User: The target is the POTRA domain of the cell division protein FtsQ from Caulobacter vibrioides, and the starting design is a 92-residue minibinder.

Target: FRLKTVHIRGASATAQADILKASGLYLDQPTLGMDLADVRDRVQGVGWVKDAKVVRMLPDTVLIAVEER

Starting design: QGNLTVSDSAYLDFIVDLAEALVKSGSEDARELIDSLRRRLGRSAEEIKEILKEFAEANGIEVKDEFFKSEKSIEQMASNIIAFLESMLGLS

Structure prediction before any mutation:
Amino acid sequence: FRLKTVHIRGASATAQADILKASGLYLDQPTLGMDLADVRDRVQGVGWVKDAKVVRMLPDTVLIAVEER
Amino acid sequence: QGNLTVSDSAYLDFIVDLAEALVKSGSEDARELIDSLRRRLGRSAEEIKEILKEFAEANGIEVKDEFFKSEKSIEQMASNIIAFLESMLGLS
């Protein structure tokens, strides 16, 4: 299984690019070997993000749900 | 360029909407859904579909028939909902 898409909830369309960039996720990375805690930590490092949940949605998707400050 | 795409999937929105509604109303409903789905994974996709429809309708969330096209997609949706609910409840 390899990563193809990211689903982002809790952020505007213009803010999603910042979240995706911060996440460190890249096309075709193995989805079963991802360090989701690292992804969550990266996303939570974005200044306006209060909280993030990161979930592997097999076979090819990661969900990132954020709460804004 | 091989860039990741950001999904606009109604299927993924349904998963998130349901999970958020259940956690907002109290963790008991979320835990009940997790347990009900886990008991049926790999055993009865039809029961999983009916359980998901019941919980969605109870929370005013639109259910689209396209979400339940096959036993595989129903099982995958159940697994995805469990994963997100557990993340929201701090169980994963």
């Amino acid at each position: 299984f390899r990563l193809k898409t990211v689903h982002i909830r809790g952020a505007s369309a213009t803010a999603q690019a910042d979240i995706l960039k911060a996440s460190g996720l890249y096309l075709d990375q193995p989805t079963l070997g991802m360090d989701l805690a690292d992804v969550r930590d990266r996303v939570q490092g974005v200044g306006w993000v209060k909280d993030a949940k990161v979930v592997r949605m097999l076979p090819d998707t990661v969900l990132i749900a954020v709460e804004e400050r | 360029q091989g860039n990741l795409t950001v999904s606009d999937s109604a299927y993924l929105d349904f998963i998130v909407d349901l999970a958020e509604a259940l956690v907002k109303s109290g963790s008991e409903d979320a835990r009940e859904l997790i347990d009900s789905l886990r008991r049926r994974l790999g055993r009865s996709a039809e029961e999983i579909k009916e359980i998901l429809k019941e919980f969605a309708e109870a929370n005013g969330i639109e259910v689209k028939d396209e979400f339940f096209k096959s036993e595989k997609s129903i099982e995958q949706m159940a697994s995805n909902i469990i994963a997100f609910l557990e993340s929201m409840l701090g169980l994963s």

Where is the site?

Model: It spans the target's strands and neighboring loops. An early binder loop runs along the strand holding target V6, with binder L4 among target L3, K4, V6, L20, L25, Y26 and L27. Binder helices 1 and 5 cover the sheet around target H7, R9, M57 and L63. All structures and binding effects here are computed, not measured, and may be mistaken.

User: What does L4F do in the binder?

Model: Predicted binding is reduced, and the variant cannot be placed reliably on the target. Leucine fits a largely hydrophobic pocket that may not accommodate a rigid, bulkier ring. The starting design remains the reference for comparison.

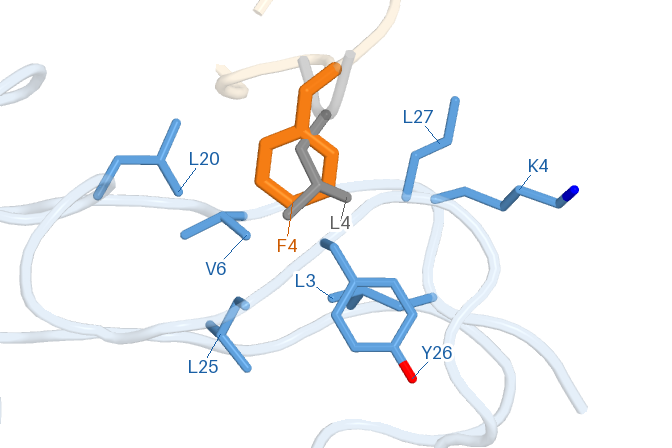
Binder L4F near target L3, V6, L20 and Y26, with the old side chain gray, the new one orange and target residues blue. Each close-up shows one of several predicted models, with close polar atoms joined by dashes; the text goes by what most predictions agree on, which may be fewer bonds.

User: And L12I, in helix 1?

Model: Predicted affinity rises. The side chain keeps target H7 but trades M57 for T61, while binder S7 gains contact with target T5. Branching nearer the backbone may suit this patch of sheet. This variant becomes the reference.

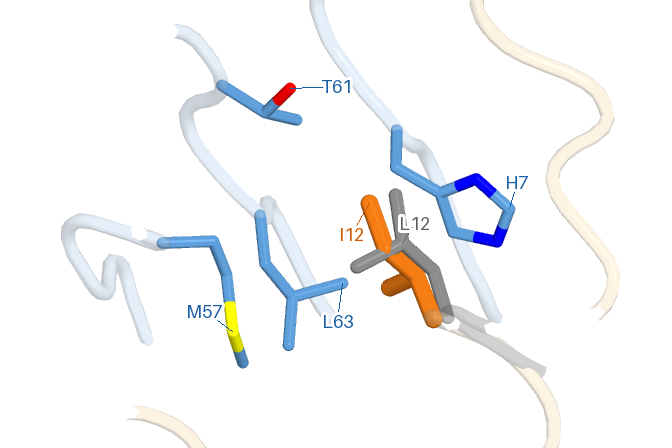
Binder L12I with target H7, M57, T61 and L63.

User: What about G2N/Q76N?

Model: This is a better predicted binder, and both substitutions carry forward. Binder G2 only grazes target L27, whereas N2 hydrogen-bonds to the backbone of target L25 and lies against Y26. In helix 5, the shorter N76 turns a glancing contact with target L58 into packing. Either could account for the gain.

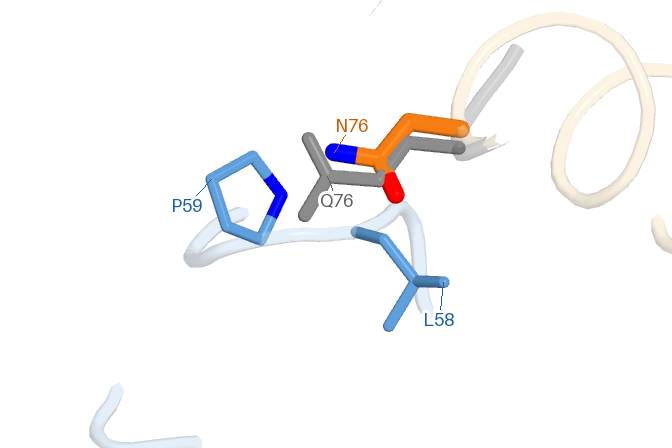
Binder Q76N beside target L58 and P59.

User: How does N3V/V16H fare?

Model: Predicted affinity falls sharply, with no dependable binding pose. In the reference, binder N3 hardly reaches target L27, while V16 rests on target R9 and L63. A larger, polar histidine might disrupt that packing, but the two effects cannot be separated.

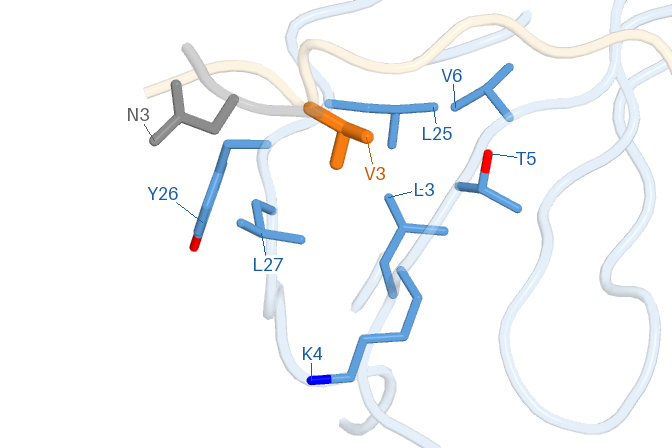
Binder N3V, with the variant overlaid on the earlier design's pose, near target L3, Y26 and L27.

User: And T5Q/M88Q?

Model: The pair gives a poorer predicted binder. Binder Q5 still pairs with the backbone of target V6, but binder positions 5 and 7 lose their backbone hydrogen bonds to target T5. Binder Q88 touches target K53 as methionine does, while binder I15 leaves target M57. A long side chain at position 5 may unsettle the loop, though Q88 could contribute.

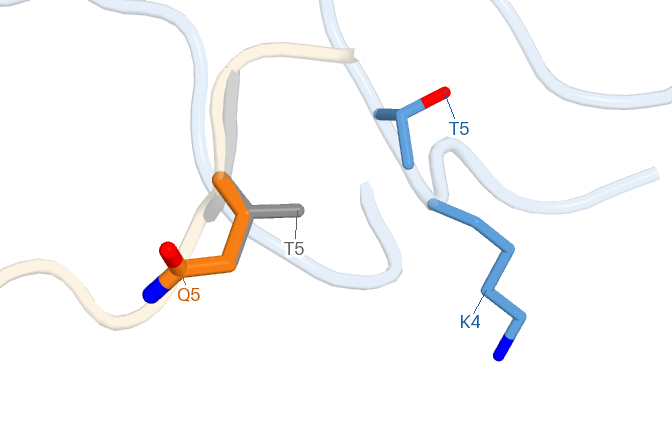
Binder T5Q beside target K4 and T5.

User: What happens with D8Y/N76V?

Model: Predicted binding is greatly reduced. Locally, little changes: binder position 8 still skims target H7, and position 76 still meets target L58. Although binder V6 gains target Q16, the loop loses hydrogen bonds to target T5 and H7, which may explain the drop.

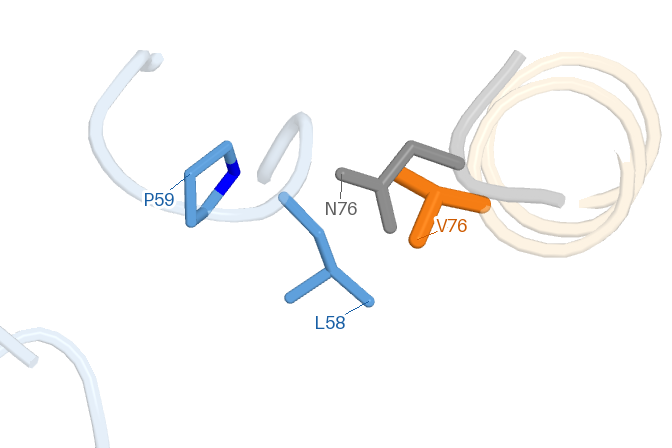
Binder N76V beside target L58 and P59.

User: What about T5S/S7N/I48L?

Model: This is a much poorer predicted binder. Binder S7 hydrogen-bonds to target T5, V6 and H7, whereas N7 merely brushes H7. Binder S5 keeps only the backbone pairing with target V6, and D13 loses its backbone bond to target R9. Binder position 48 makes no lasting target contact with either residue. Losing the compact serine at 7 is a plausible cause, but it is not isolated.

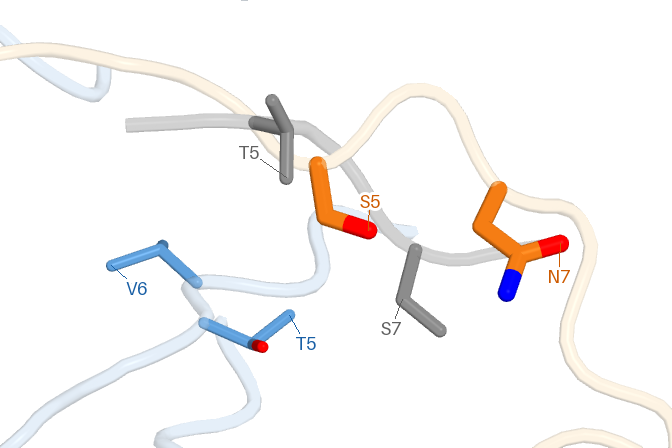
Binder S7N and T5S near target T5 and V6, with the old binder overlaid on the new pose.

User: And D8E/I61L/F84Y?

Model: Predicted binding is improved, making this the reference. Binder Y84 covers target M57, L63 and A65 just as phenylalanine does. Binder position 8 remains marginal to target H7, and position 61 stays off the interface. The contacts do not explain the gain.

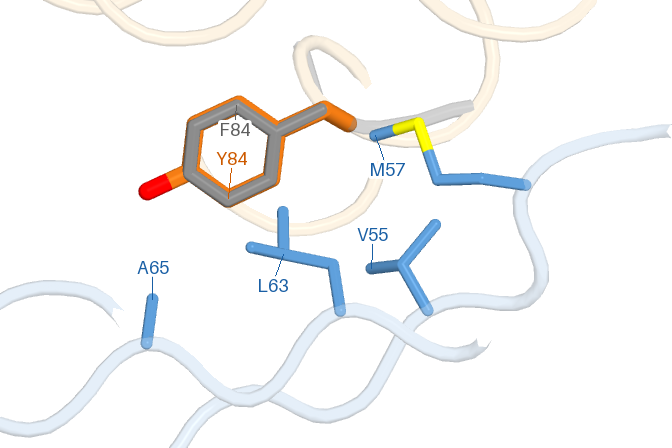
Binder F84Y with target V55, M57, L63 and A65.

User: What does I15F/N76R/M88S do?

Model: Predicted affinity falls steeply. Binder F15 adds target L63 to its contact with M57, R76 largely loses target L58, and S88 still touches target K53. Binder E20 gains a salt bridge to that lysine, but binder L4 loses target T5, V6 and L20. Gains on the sheet may come at the expense of the leucine's fit.

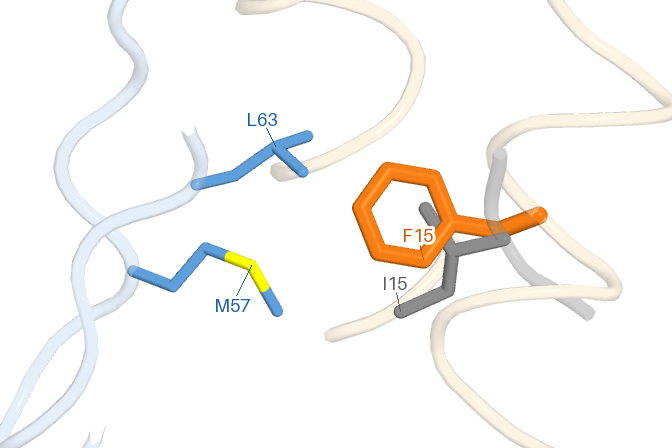
Binder I15F with target M57 and L63.

User: How about T5S/M88L?

Model: Predicted affinity rises, and the reference takes both substitutions. Binder S5 preserves threonine's hydrogen bonds to target T5 and V6, consistent with keeping a small hydroxyl side chain. Binder L88, like methionine, lies against target K53, whose long carbon chain can support nonpolar packing. Binder E20 loses a salt bridge to target R9, so the contacts leave the benefit unexplained. They do suggest that T5S alone was not behind the drop with T5S/S7N/I48L.

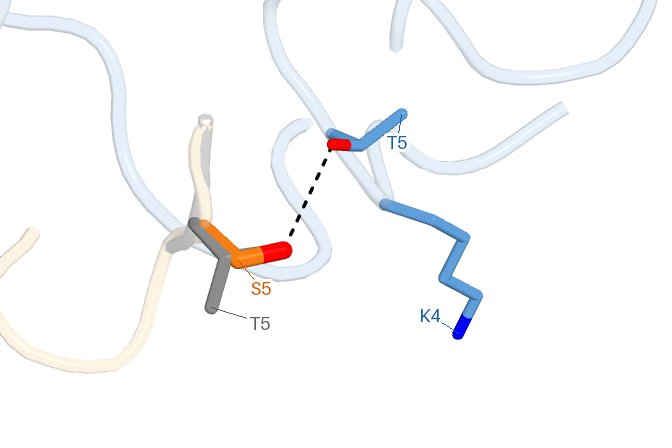
Binder T5S beside target K4 and T5.

User: And Y84W?

Model: Tryptophan makes a poorer predicted binder. It keeps tyrosine's contacts with target L63 and A65 and adds K53, V55 and M57, but binder D13 loses its backbone hydrogen bond to target R9. The larger ring may disturb how the helices sit despite covering more surface.

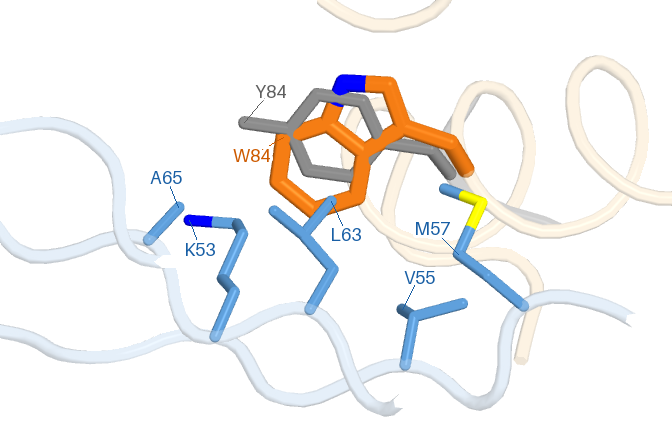
Binder Y84W with target K53, V55, M57, L63 and A65.

User: What about N76W/A83W?

Model: Predicted binding is strongly reduced. Binder W76 replaces packing on target L58 with a hydrogen bond to its backbone, while binder N80 loses its own bond there. Binder W83 only grazes target R56, as alanine does V55. Binder I12 also shifts from target T61 to M57, and I15 loses M57. The added bulk seems to rearrange a close fit.

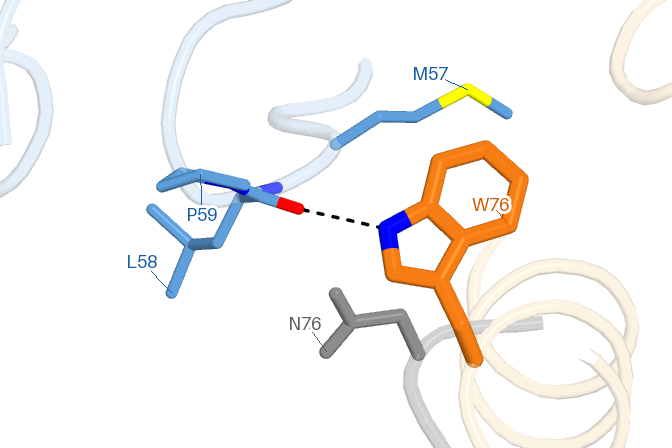
Binder N76W with target M57, L58 and P59.

User: How does N3H/D17E compare?

Model: Predicted affinity falls. Binder E17 retains aspartate's salt bridge to target R9, but H3 gives up asparagine's faint contact with target L27. Binder N2 picks up that leucine, while S5 and S7 lose hydrogen bonds to target T5. The loop may be the trouble, though neither substitution is tested alone.

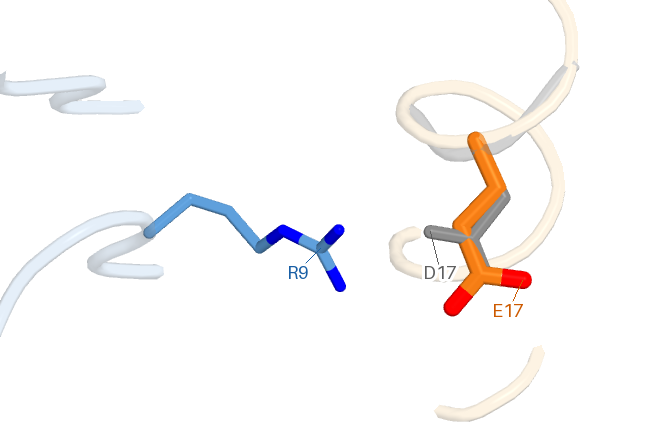
Binder D17E beside target R9.

User: And E8Q/N80Q/A83K?

Model: The result is a far poorer predicted binder. Binder N80 packs against target M57 and L58 and hydrogen-bonds to the L58 backbone, whereas the longer Q80 keeps only M57. Binder N76 also loses target L58, and L88 loses target K53. Binder positions 8 and 83 remain peripheral, though K83 brings positive charge near target R56. A loosened helix 5 is a reasonable inference.

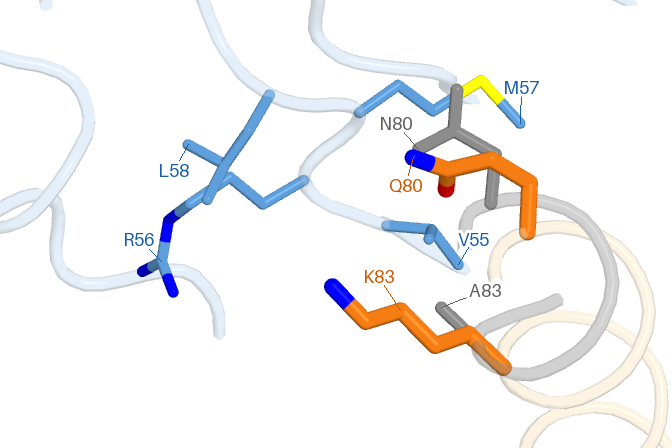
Binder N80Q and A83K with target V55, R56, M57 and L58.

User: What does V6W do?

Model: Predicted binding is reduced. Binder V6 makes only light contacts, while tryptophan settles against target Q16, A17 and L20. Meanwhile, binder L4 loses target L20, and S5 loses its hydrogen bonds to target T5. The ring probably displaces more useful neighbors.

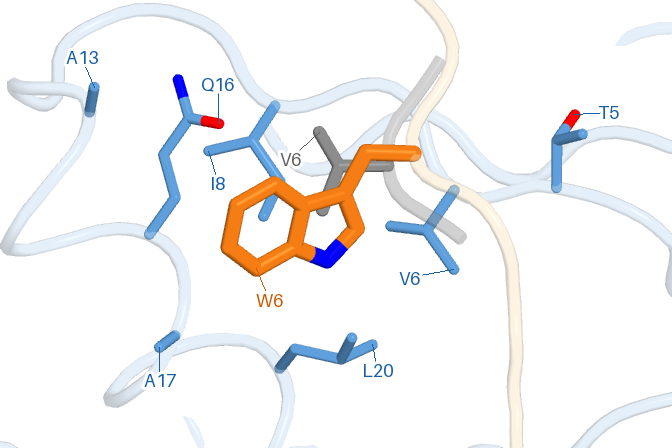
Binder V6W with target I8, Q16, A17 and L20.

User: What about L4S/I12V?

Model: Predicted affinity falls a long way, and the pose shifts. Binder S4 holds none of leucine's pocket contacts, and S5 loses its hydrogen bonds, including the pairing with target V6. Binder V12 keeps target H7 but swaps T61 for M57, and binder E8 ends up near the like-charged target D60. Emptying the hydrophobic pocket is the likeliest cause, although V12 may contribute.

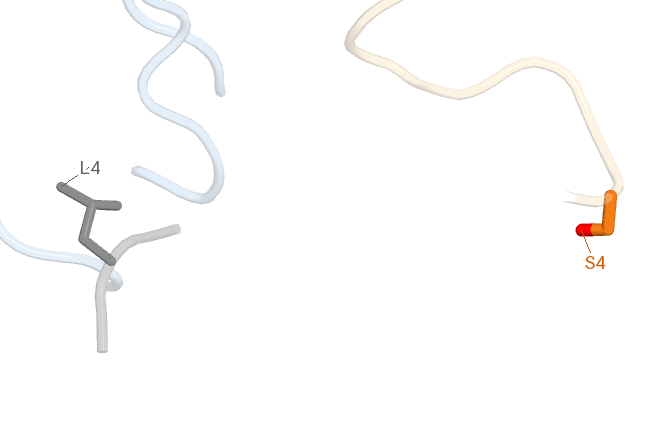
Binder L4S, with the old binder overlaid on the new pose and no target residue close enough to draw.

User: And Y84Q?

Model: Glutamine gives a poorer predicted binder. Tyrosine rests on target L63 and A65, whereas Q84 only brushes V55, M57 and L63. A flexible polar side chain probably covers this nonpolar patch less well than a ring.

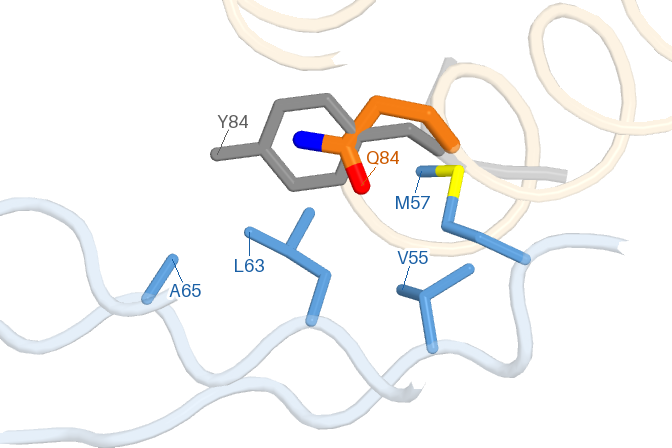
Binder Y84Q with target V55, M57, L63 and A65.

User: How does L4I fare?

Model: Predicted binding is essentially unchanged. Isoleucine keeps leucine's pocket contacts except target L25, and binder S5 loses a hydrogen bond to target T5. Similar size and hydrophobicity appear sufficient here. The reference keeps leucine.

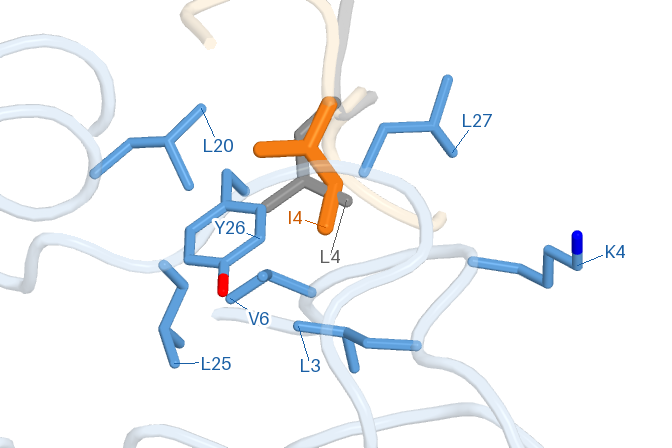
Binder L4I with target L3, V6, L20, L25, Y26 and L27.

User: Which design comes out best overall?

Model: It is the one carrying G2N/T5S/D8E/L12I/I61L/Q76N/F84Y/M88L, a far better predicted binder than the start, with a confidently modelled interface.

Its sequence is: QNNLSVSESAYIDFIVDLAEALVKSGSEDARELIDSLRRRLGRSAEEIKEILKEFAEANGLEVKDEFFKSEKSIENMASNIIAYLESLLGLS

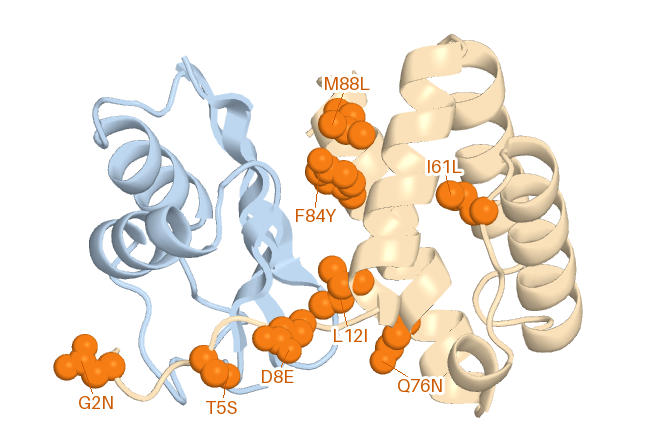
The final complex, with the target pale blue, the binder pale orange and side chains that differ from the start as orange spheres.

User: What does this target want from a binder?

Model: The predictions favor leucine or isoleucine at binder position 4, filling the pocket around target L3, V6, L20 and Y26. Beside it, they favor small hydroxyl side chains at binder positions 5 and 7, where the loop hydrogen-bonds to target T5, V6 and H7.

On helix 1, isoleucine is preferred to leucine at position 12, against target H7 and T61. The best design also keeps the aliphatic I15 and V16 on target M57 and L63, and the acidic D13 and D17 paired with target R9.

On helix 5, the predictions favor tyrosine or phenylalanine at 84, over target L63 and A65. They also lean toward short amides at 76 and 80, by target L58, and a nonpolar residue at 88, by target K53, though that evidence comes from combined substitutions.

They argue against phenylalanine or serine at binder position 4, tryptophan at 6 or 84, and glutamine at 84. Above all, they disfavor extra bulk that gains local contacts while costing pocket packing or hydrogen bonds along the target's strand.